Designing a minibinder against a bacterial ASCH domain-containing protein

This site on a bacterial ASCH domain-containing protein poses a problem of mixed chemistry. Phenylalanine, methionine and leucine side chains lie near glutamates and the polar backbone of a strand and a loop, so a binder has to cover greasy surface without burying polar groups unpartnered. The binder here is a helical protein of 68 residues. All structures and binding effects described are computed, not measured.

Target sequence: MAEMKRLIFGEGLMFPTLTGEKQITLRKYRAGSHDFVKGEVIRGEFKDGLNVLLQITADTEKKPFNELTDAEAQADGFNNAEDAFNGLKDYYPDLQKTDLLATIRYEIVKVDGTHAVSINEYAQ

Starting binder: SDRARRERVLELIRELLRIPDPGSERARSTIIEAMNVLLDLVRPGDARARRQARRLGAQLEAAIEARQ

Folding the sequences together gives this model.
Amino acid sequence: MAEMKRLIFGEGLMFPTLTGEKQITLRKYRAGSHDFVKGEVIRGEFKDGLNVLLQITADTEKKPFNELTDAEAQADGFNNAEDAFNGLKDYYPDLQKTDLLATIRYEIVKVDGTHAVSINEYAQ
Amino acid sequence: SDRARRERVLELIRELLRIPDPGSERARSTIIEAMNVLLDLVRPGDARARRQARRLGAQLEAAIEARQ
């Protein structure tokens, strides 16, 4: 079986994702990364060693950050688009409103029990 | 039913708190089962289900942290 694509989540995101509060994730776009297609199943990896299966619910959308809507930002767990911009600058200090943003949409299908061996195995 | 799923999550939280070894396979299995029941609670996707799951998720998260 081909190696499953991965999406790695930051600290504190497991429970918001699990409960449906976080329905998308926003990343600064880089060619060759974050290009998922609708229907694809990928592995979501969280801090603390928990893994999930994610089903991609739309092709990755790519557009300038300044085209992000408040609704999209809220689906990622931010208050609005400006909050999302400020939050993303923590990861991308040189982020500009004209940079391309990857919007990745998914839903959790299952929490995977195969990752229960140790935290270090999942953090690698 | 949603009530049964909520009660199951609460039951699993109580079980988790009674497991002596927080690093045991039983503790991890209990956590994973609780998370999958929570996932089933939010599957309908309505705002009420998400609010209830958020509250229960916070309880599960607190229980996990309390065992540290």

The binder meets the target with its second and third helices. Each candidate makes substitutions in the current lead, the best design so far, and is compared with it. Substituted residues always belong to the binder.

The first candidate changes Ile32 to Val and Gln59 to Glu. Ile32, in the second helix, rests on target Val111 and Gly113, while Gln59, in the third, has no lasting contact. The pair would seem to leave predicted affinity higher, and both are kept. The smaller Val32 touches the same residues and Glu59 stays off the target, so the contacts do not explain the gain.

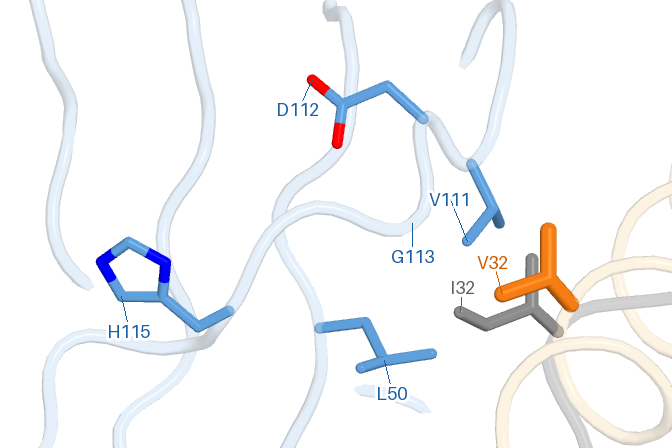
Ile32 to Val near target Val111 and Gly113, with the old side chain gray, the new one orange and target residues blue. These views use one predicted model apiece and draw its polar contacts as dashes; some don't hold up in repeat predictions, and the text doesn't count them.

Next come Arg28 to His and Leu39 to Ala, both in the second helix. Arg28 only grazes target Leu50 and Gly113 through His115, while Leu39 lies against target Leu18, Ile108 and Lys110. The result is a predicted affinity gain, and both carry forward. His28 sits on Leu50 and hydrogen bonds to the Gly113 backbone, while Ala39 touches only Ile108. A compact ring offering both packing and a polar nitrogen plausibly suits this loop, though either substitution could be responsible.

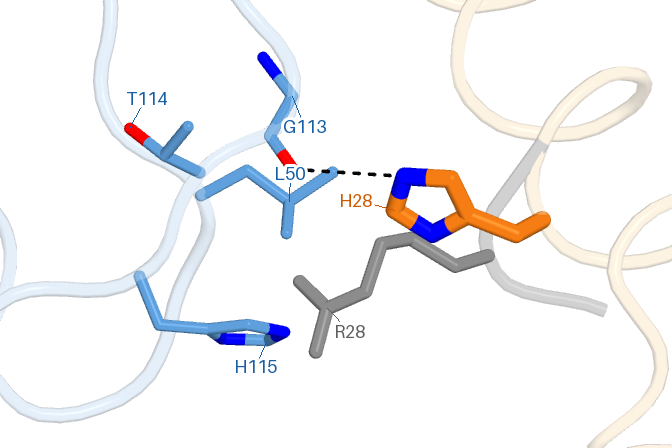
Arg28 to His beside target Leu50, Gly113, Thr114 and His115.

In the third helix, Ala53 to Val and Glu61 to Val alter residues that touch target Thr19 and Phe15, respectively. Computationally, this binder compares very unfavorably with the current lead and is dropped. No reliable bound arrangement emerges. A branched side chain at 53 may crowd Thr19, but the two effects are not separated.

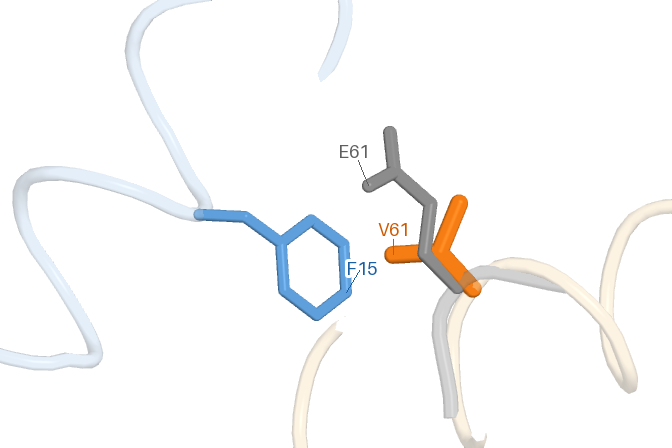
Glu61 to Val, laid onto the earlier design's pose, beside target Phe15.

His28 to Ile replaces the ring that meets target Leu50 and bonds to the Gly113 backbone. It yields a binder predicted to be looser, so histidine stays. Ile28 makes no lasting contact and its side chain cannot hydrogen bond, which suggests that hydrophobic bulk alone is insufficient here.

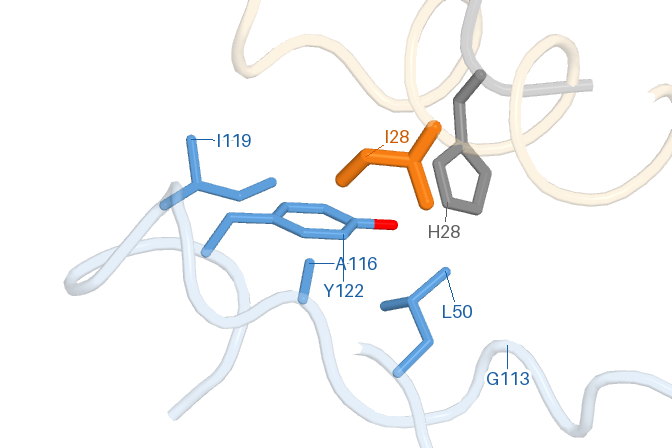
His28 to Ile with target Leu50, Gly113, Ile119 and Tyr122.

Val42 to Leu and Arg50 to His change residues lying against target Thr19 and Gly20, respectively. They appear to leave predicted affinity lower and are set aside. Leu42 still reaches Thr19, but His50 only brushes the target, and binder Ala39 loses target Ile108. Histidine's shorter reach or leucine's extra bulk could be the cause.

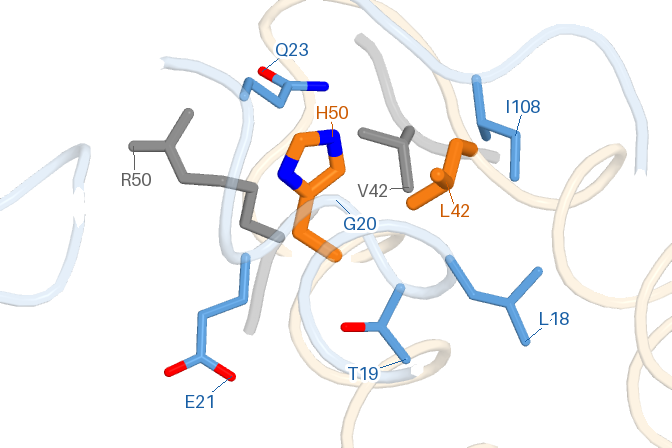
Val42 to Leu and Arg50 to His near target Thr19, Gly20, Gln23 and Ile108.

Another candidate pairs Asn36 to Phe with Gly57 to Val. Asn36 touches target Val111 and hydrogen bonds to its backbone, while Gly57 skims target Phe15 and Thr19. The prediction is a large affinity loss, and neither is kept. The binder has no dependable placement. Phenylalanine cannot replace an amide's hydrogen bond, and valine may not fit where glycine does.

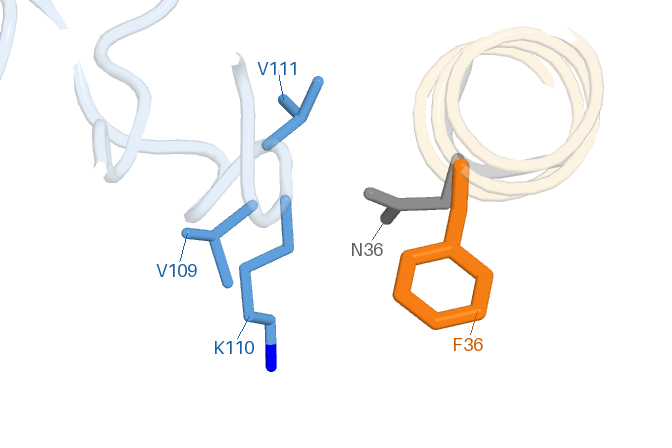
Asn36 to Phe, laid onto the earlier design's pose, beside target Val109, Lys110 and Val111.

Leu38 to Met and Glu61 to Asp alter contacts with target Leu18 and Phe15, respectively. In the calculation, this candidate binds far less well than the current lead, which stands. Its position on the target is uncertain, leaving no contacts to explain the loss. Both substitutions preserve chemical class, so shape or reach may matter.

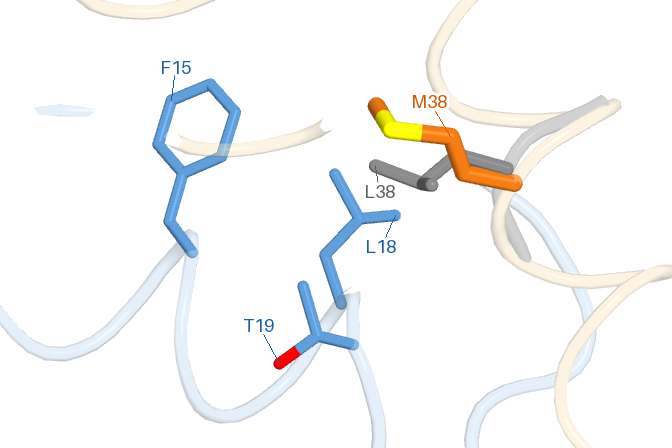
Leu38 to Met, laid onto the earlier design's pose, near target Phe15, Leu18 and Thr19.

Asp2 to Asn and Arg6 to Ala remove two first-helix charges, neither in sustained contact with the target. They yield a binder predicted to be tighter, and it becomes the current lead. The new residues also stay off the target, but binder Arg43 now meets target Glu107. Those opposite charges may help, although the link to the substitutions is unclear.

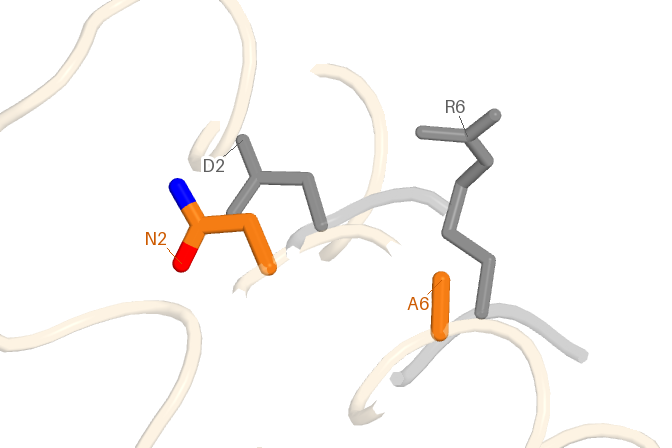
Asp2 to Asn and Arg6 to Ala, with no target residue close enough to draw.

Val32 to Ile comes with Glu61 to Val, at positions touching target Gly113 and Phe15, respectively. It would seem that they leave modelled affinity lower, and neither is retained. The binder shifts, with Ile32 adding target Tyr122 and Val61 adding target Ala123. Binder Ile31 and Arg50 gain target Ile119 and Gly20, but binder His28 loses its hydrogen bond, and both it and Met35 leave target Leu50. The new contacts probably fail to repay those losses.

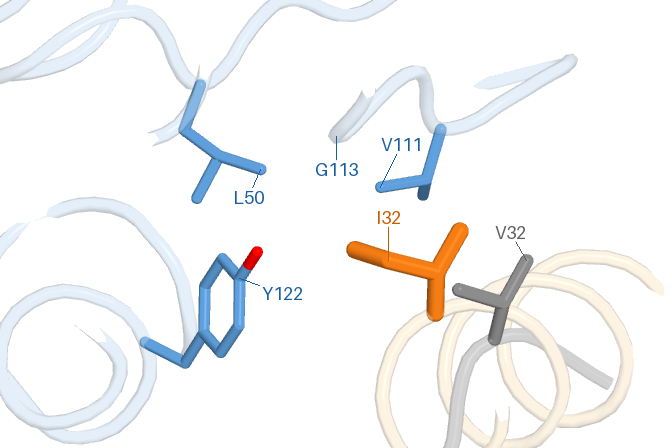
Val32 to Ile among target Leu50, Val111, Gly113 and Tyr122.

Asn36 to Tyr and Arg43 to Ile both face the target strand, where Asn36 bonds to the Val111 backbone and Arg43 lies along Glu107 and Val109. A large loss of affinity is predicted, and the current lead is unchanged. No convincing complex is found. Removing both an amide and a positive charge probably leaves the strand short of polar partners.

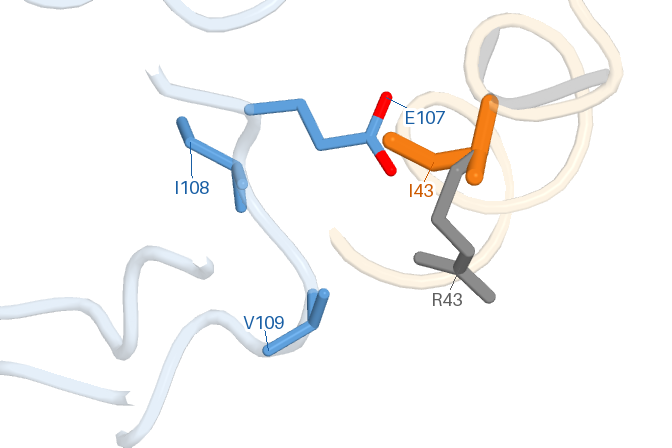
Arg43 to Ile, laid onto the earlier design's pose, beside target Glu107, Ile108 and Val109.

Ala53 to Val is now combined with Leu60 to Asp. Ala53 just brushes target Thr19, and Leu60 leans on target Phe15. Computed binding falls far below that of the current lead, so both are discarded. The binder cannot be placed reliably. A carboxylate is probably a poor substitute for leucine against an aromatic ring, though Val53 may contribute too.

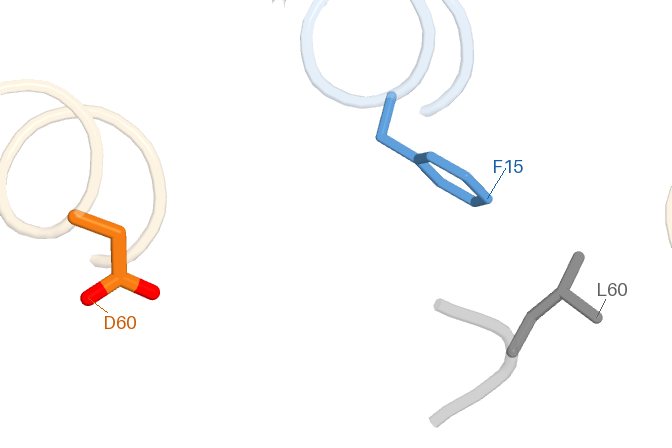
Leu60 to Asp, laid onto the earlier design's pose, beside target Phe15.

Pro44 to Ser changes a residue at the end of the second helix with no persistent target contact. It yields a tighter binder in the prediction and is adopted. Ser44 makes no persistent contact either. Releasing proline's backbone constraint might help neighboring Arg43 settle, but the contacts at 44 offer no explanation.

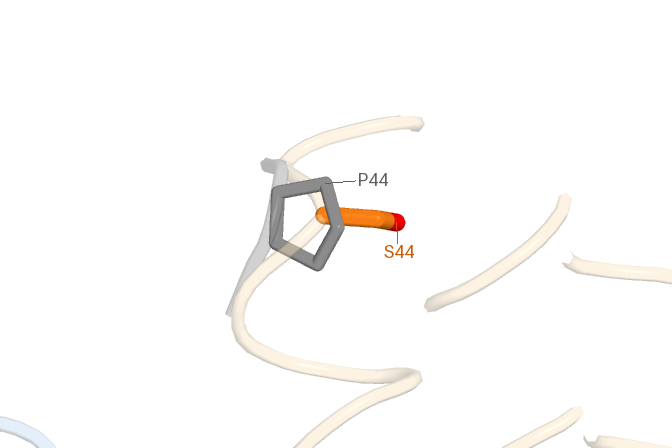
Pro44 to Ser, with no target residue close enough to draw.

Ala39 to Leu and Gly57 to Ala enlarge two residues in glancing contact, the first with target Leu18 and Ile108, the second with target Phe15 and Thr19. They appear to leave predicted affinity lower and are not kept. Leu39 covers target Leu18 and Ile108 through Lys110, while Ala57 still only grazes. Binder Arg54 gains target Thr19, but binder His28 and Arg43 lose their packing against target Gly113 and Glu107. Added bulk may ease these outer contacts apart.

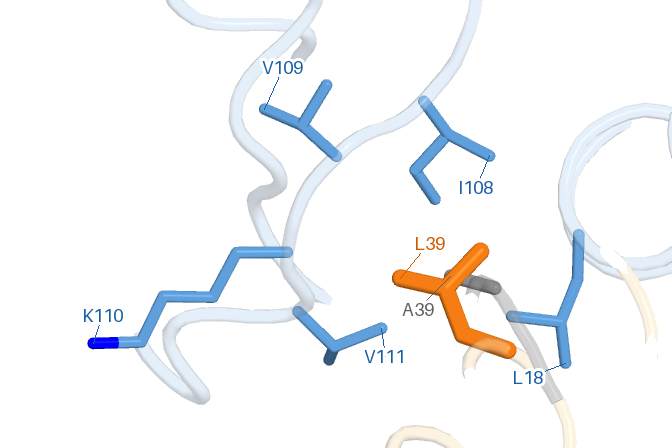
Ala39 to Leu near target Leu18, Ile108, Val109 and Lys110.

Arg54 to Phe replaces a third-helix side chain lying against target Glu21. The variant gives a predicted affinity loss, so arginine stays. Phe54 still touches Glu21 but offers no opposite charge, a likely cost. Binder Val42 and Arg43 gain target Ile108, while packing on target Gly113, Leu18 and Glu107 by binder His28, Leu38 and Arg43 disappears.

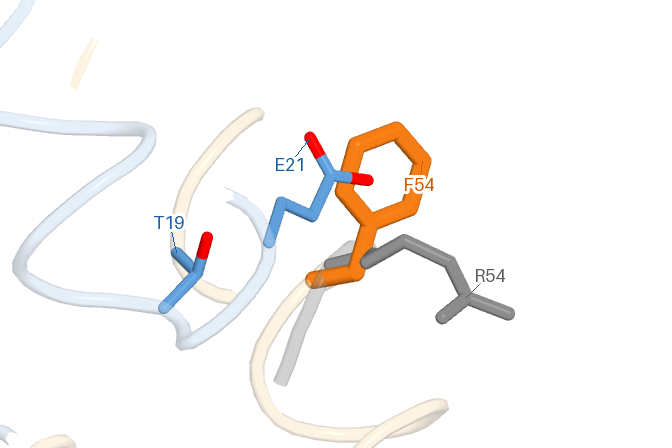
Arg54 to Phe beside target Thr19 and Glu21.

Val42 to Leu and Arg54 to Tyr alter the contacts with target Thr19 and Glu21, respectively. Computationally, this binder fares much worse than the current lead and is dropped. No trustworthy pose results. Losing the charge near Glu21 may compound crowding at Thr19.

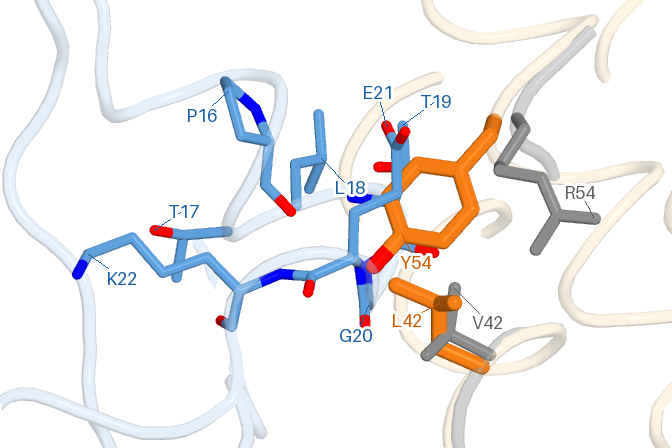
Arg54 to Tyr and Val42 to Leu, laid onto the earlier design's pose, near target Leu18, Thr19 and Glu21.

Ala6 to Arg restores a charge away from the interface, while His28 to Gln replaces the ring against target Leu50 and Gly113. Together they yield a binder expected to be looser, and neither is kept. Gln28 retains the backbone hydrogen bond to Gly113 but loses the packing, suggesting that the bond alone is not enough. Arg6 stays off the target, yet it reverses part of an earlier favorable pair and may share the cost.

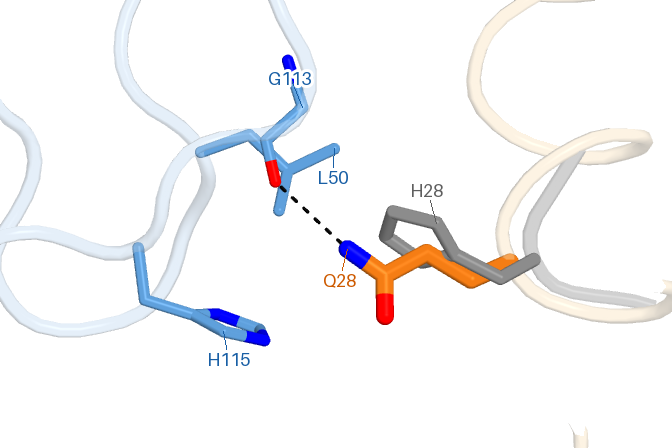
His28 to Gln beside target Leu50, Gly113 and His115.

Glu61 to Asp, made alone, shortens a side chain resting on target Phe15. It would seem to leave predicted affinity far lower, and glutamate stays. No reliable complex remains. Aspartate probably offers the ring too little hydrocarbon and holds its charge nearer the helix. This substitution could by itself account for the earlier loss alongside Met38.

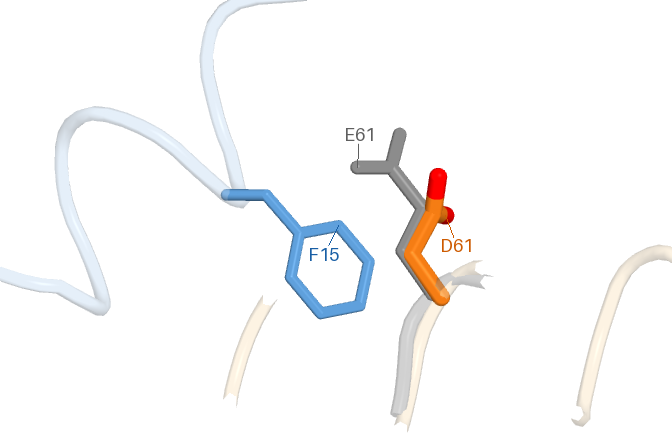
Glu61 to Asp, laid onto the earlier design's pose, beside target Phe15.

His28 to Thr puts a small hydroxyl-bearing residue where histidine engages target Leu50 and Gly113. The prediction is an affinity loss, and the current lead stands. Thr28 holds no steady contact, presumably because it is too short to reach the loop.

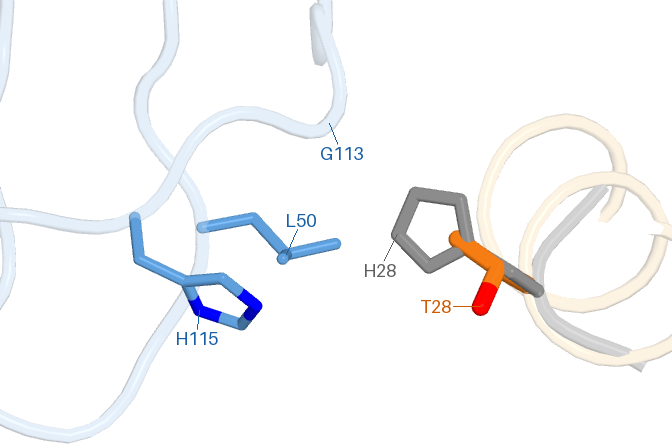
His28 to Thr beside target Leu50, Gly113 and His115.

Arg43 to Lys is paired with Arg54 to Glu. Arg43 lies along target Glu107 and Val109 and hydrogen bonds to the Ile108 backbone, while Arg54 meets target Glu21. Computed binding is far poorer than the current lead's, and both are rejected. Lys43 touches Val109 and bonds to its backbone instead, and Glu54 brings a like charge close to Glu21. Binder Val42 gains target Ile108, but binder His28 and Leu38 lose packing on target Gly113 and Leu18. Repulsion probably contributes, though lysine's share is unknown.

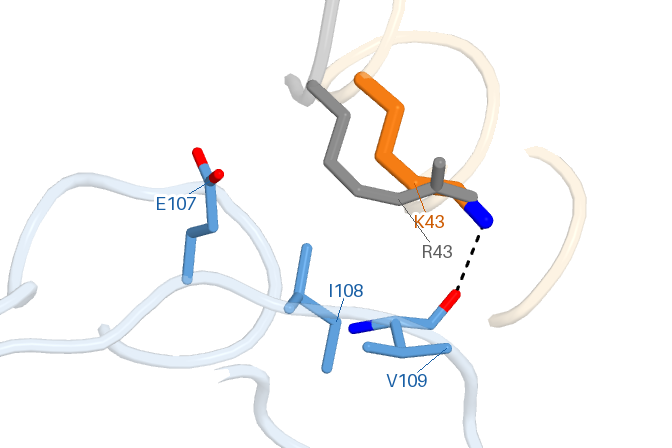
Arg43 to Lys beside target Glu107, Ile108 and Val109.

The best design overall carries Asp2 to Asn, Arg6 to Ala, Arg28 to His, Ile32 to Val, Leu39 to Ala, Pro44 to Ser and Gln59 to Glu. Its predicted binding is far better than the starting binder's, and its interface is modelled with confidence.

Final binder: SNRARAERVLELIRELLRIPDPGSERAHSTIVEAMNVLADLVRSGDARARRQARRLGAELEAAIEARQ

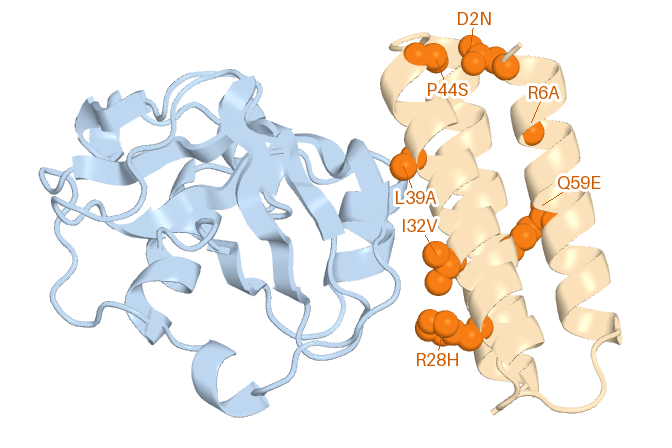
The whole final complex, with the target pale blue, the binder pale orange and side chains that differ from the start as orange spheres.

The predictions favor a hydrophobic center bordered by well-placed polar groups. Binder Met35, never varied, lies among target Met14, Phe15, Leu18, Leu50 and Val111. Binder Leu38 and Val42 cover target Leu18 and Thr19, while binder Leu60, Glu61 and Ile64 surround target Phe15. At the border, the favored binder residues are His28, which both packs and hydrogen bonds at the target's Gly113 loop, Asn36 for the target's Val111 backbone, and arginines at 43 and 54 facing target Glu107 and Glu21. Serine is favored over proline at 44, despite making no steady contact.

The clearest things to avoid, by prediction, are aspartate at 61, isoleucine or threonine at 28, and phenylalanine at 54. Paired substitutions argue more tentatively against aromatics at 36, negative charge at 54 or 60, and enlarging binder Val32, Ala39, Val42, Ala53 or Gly57.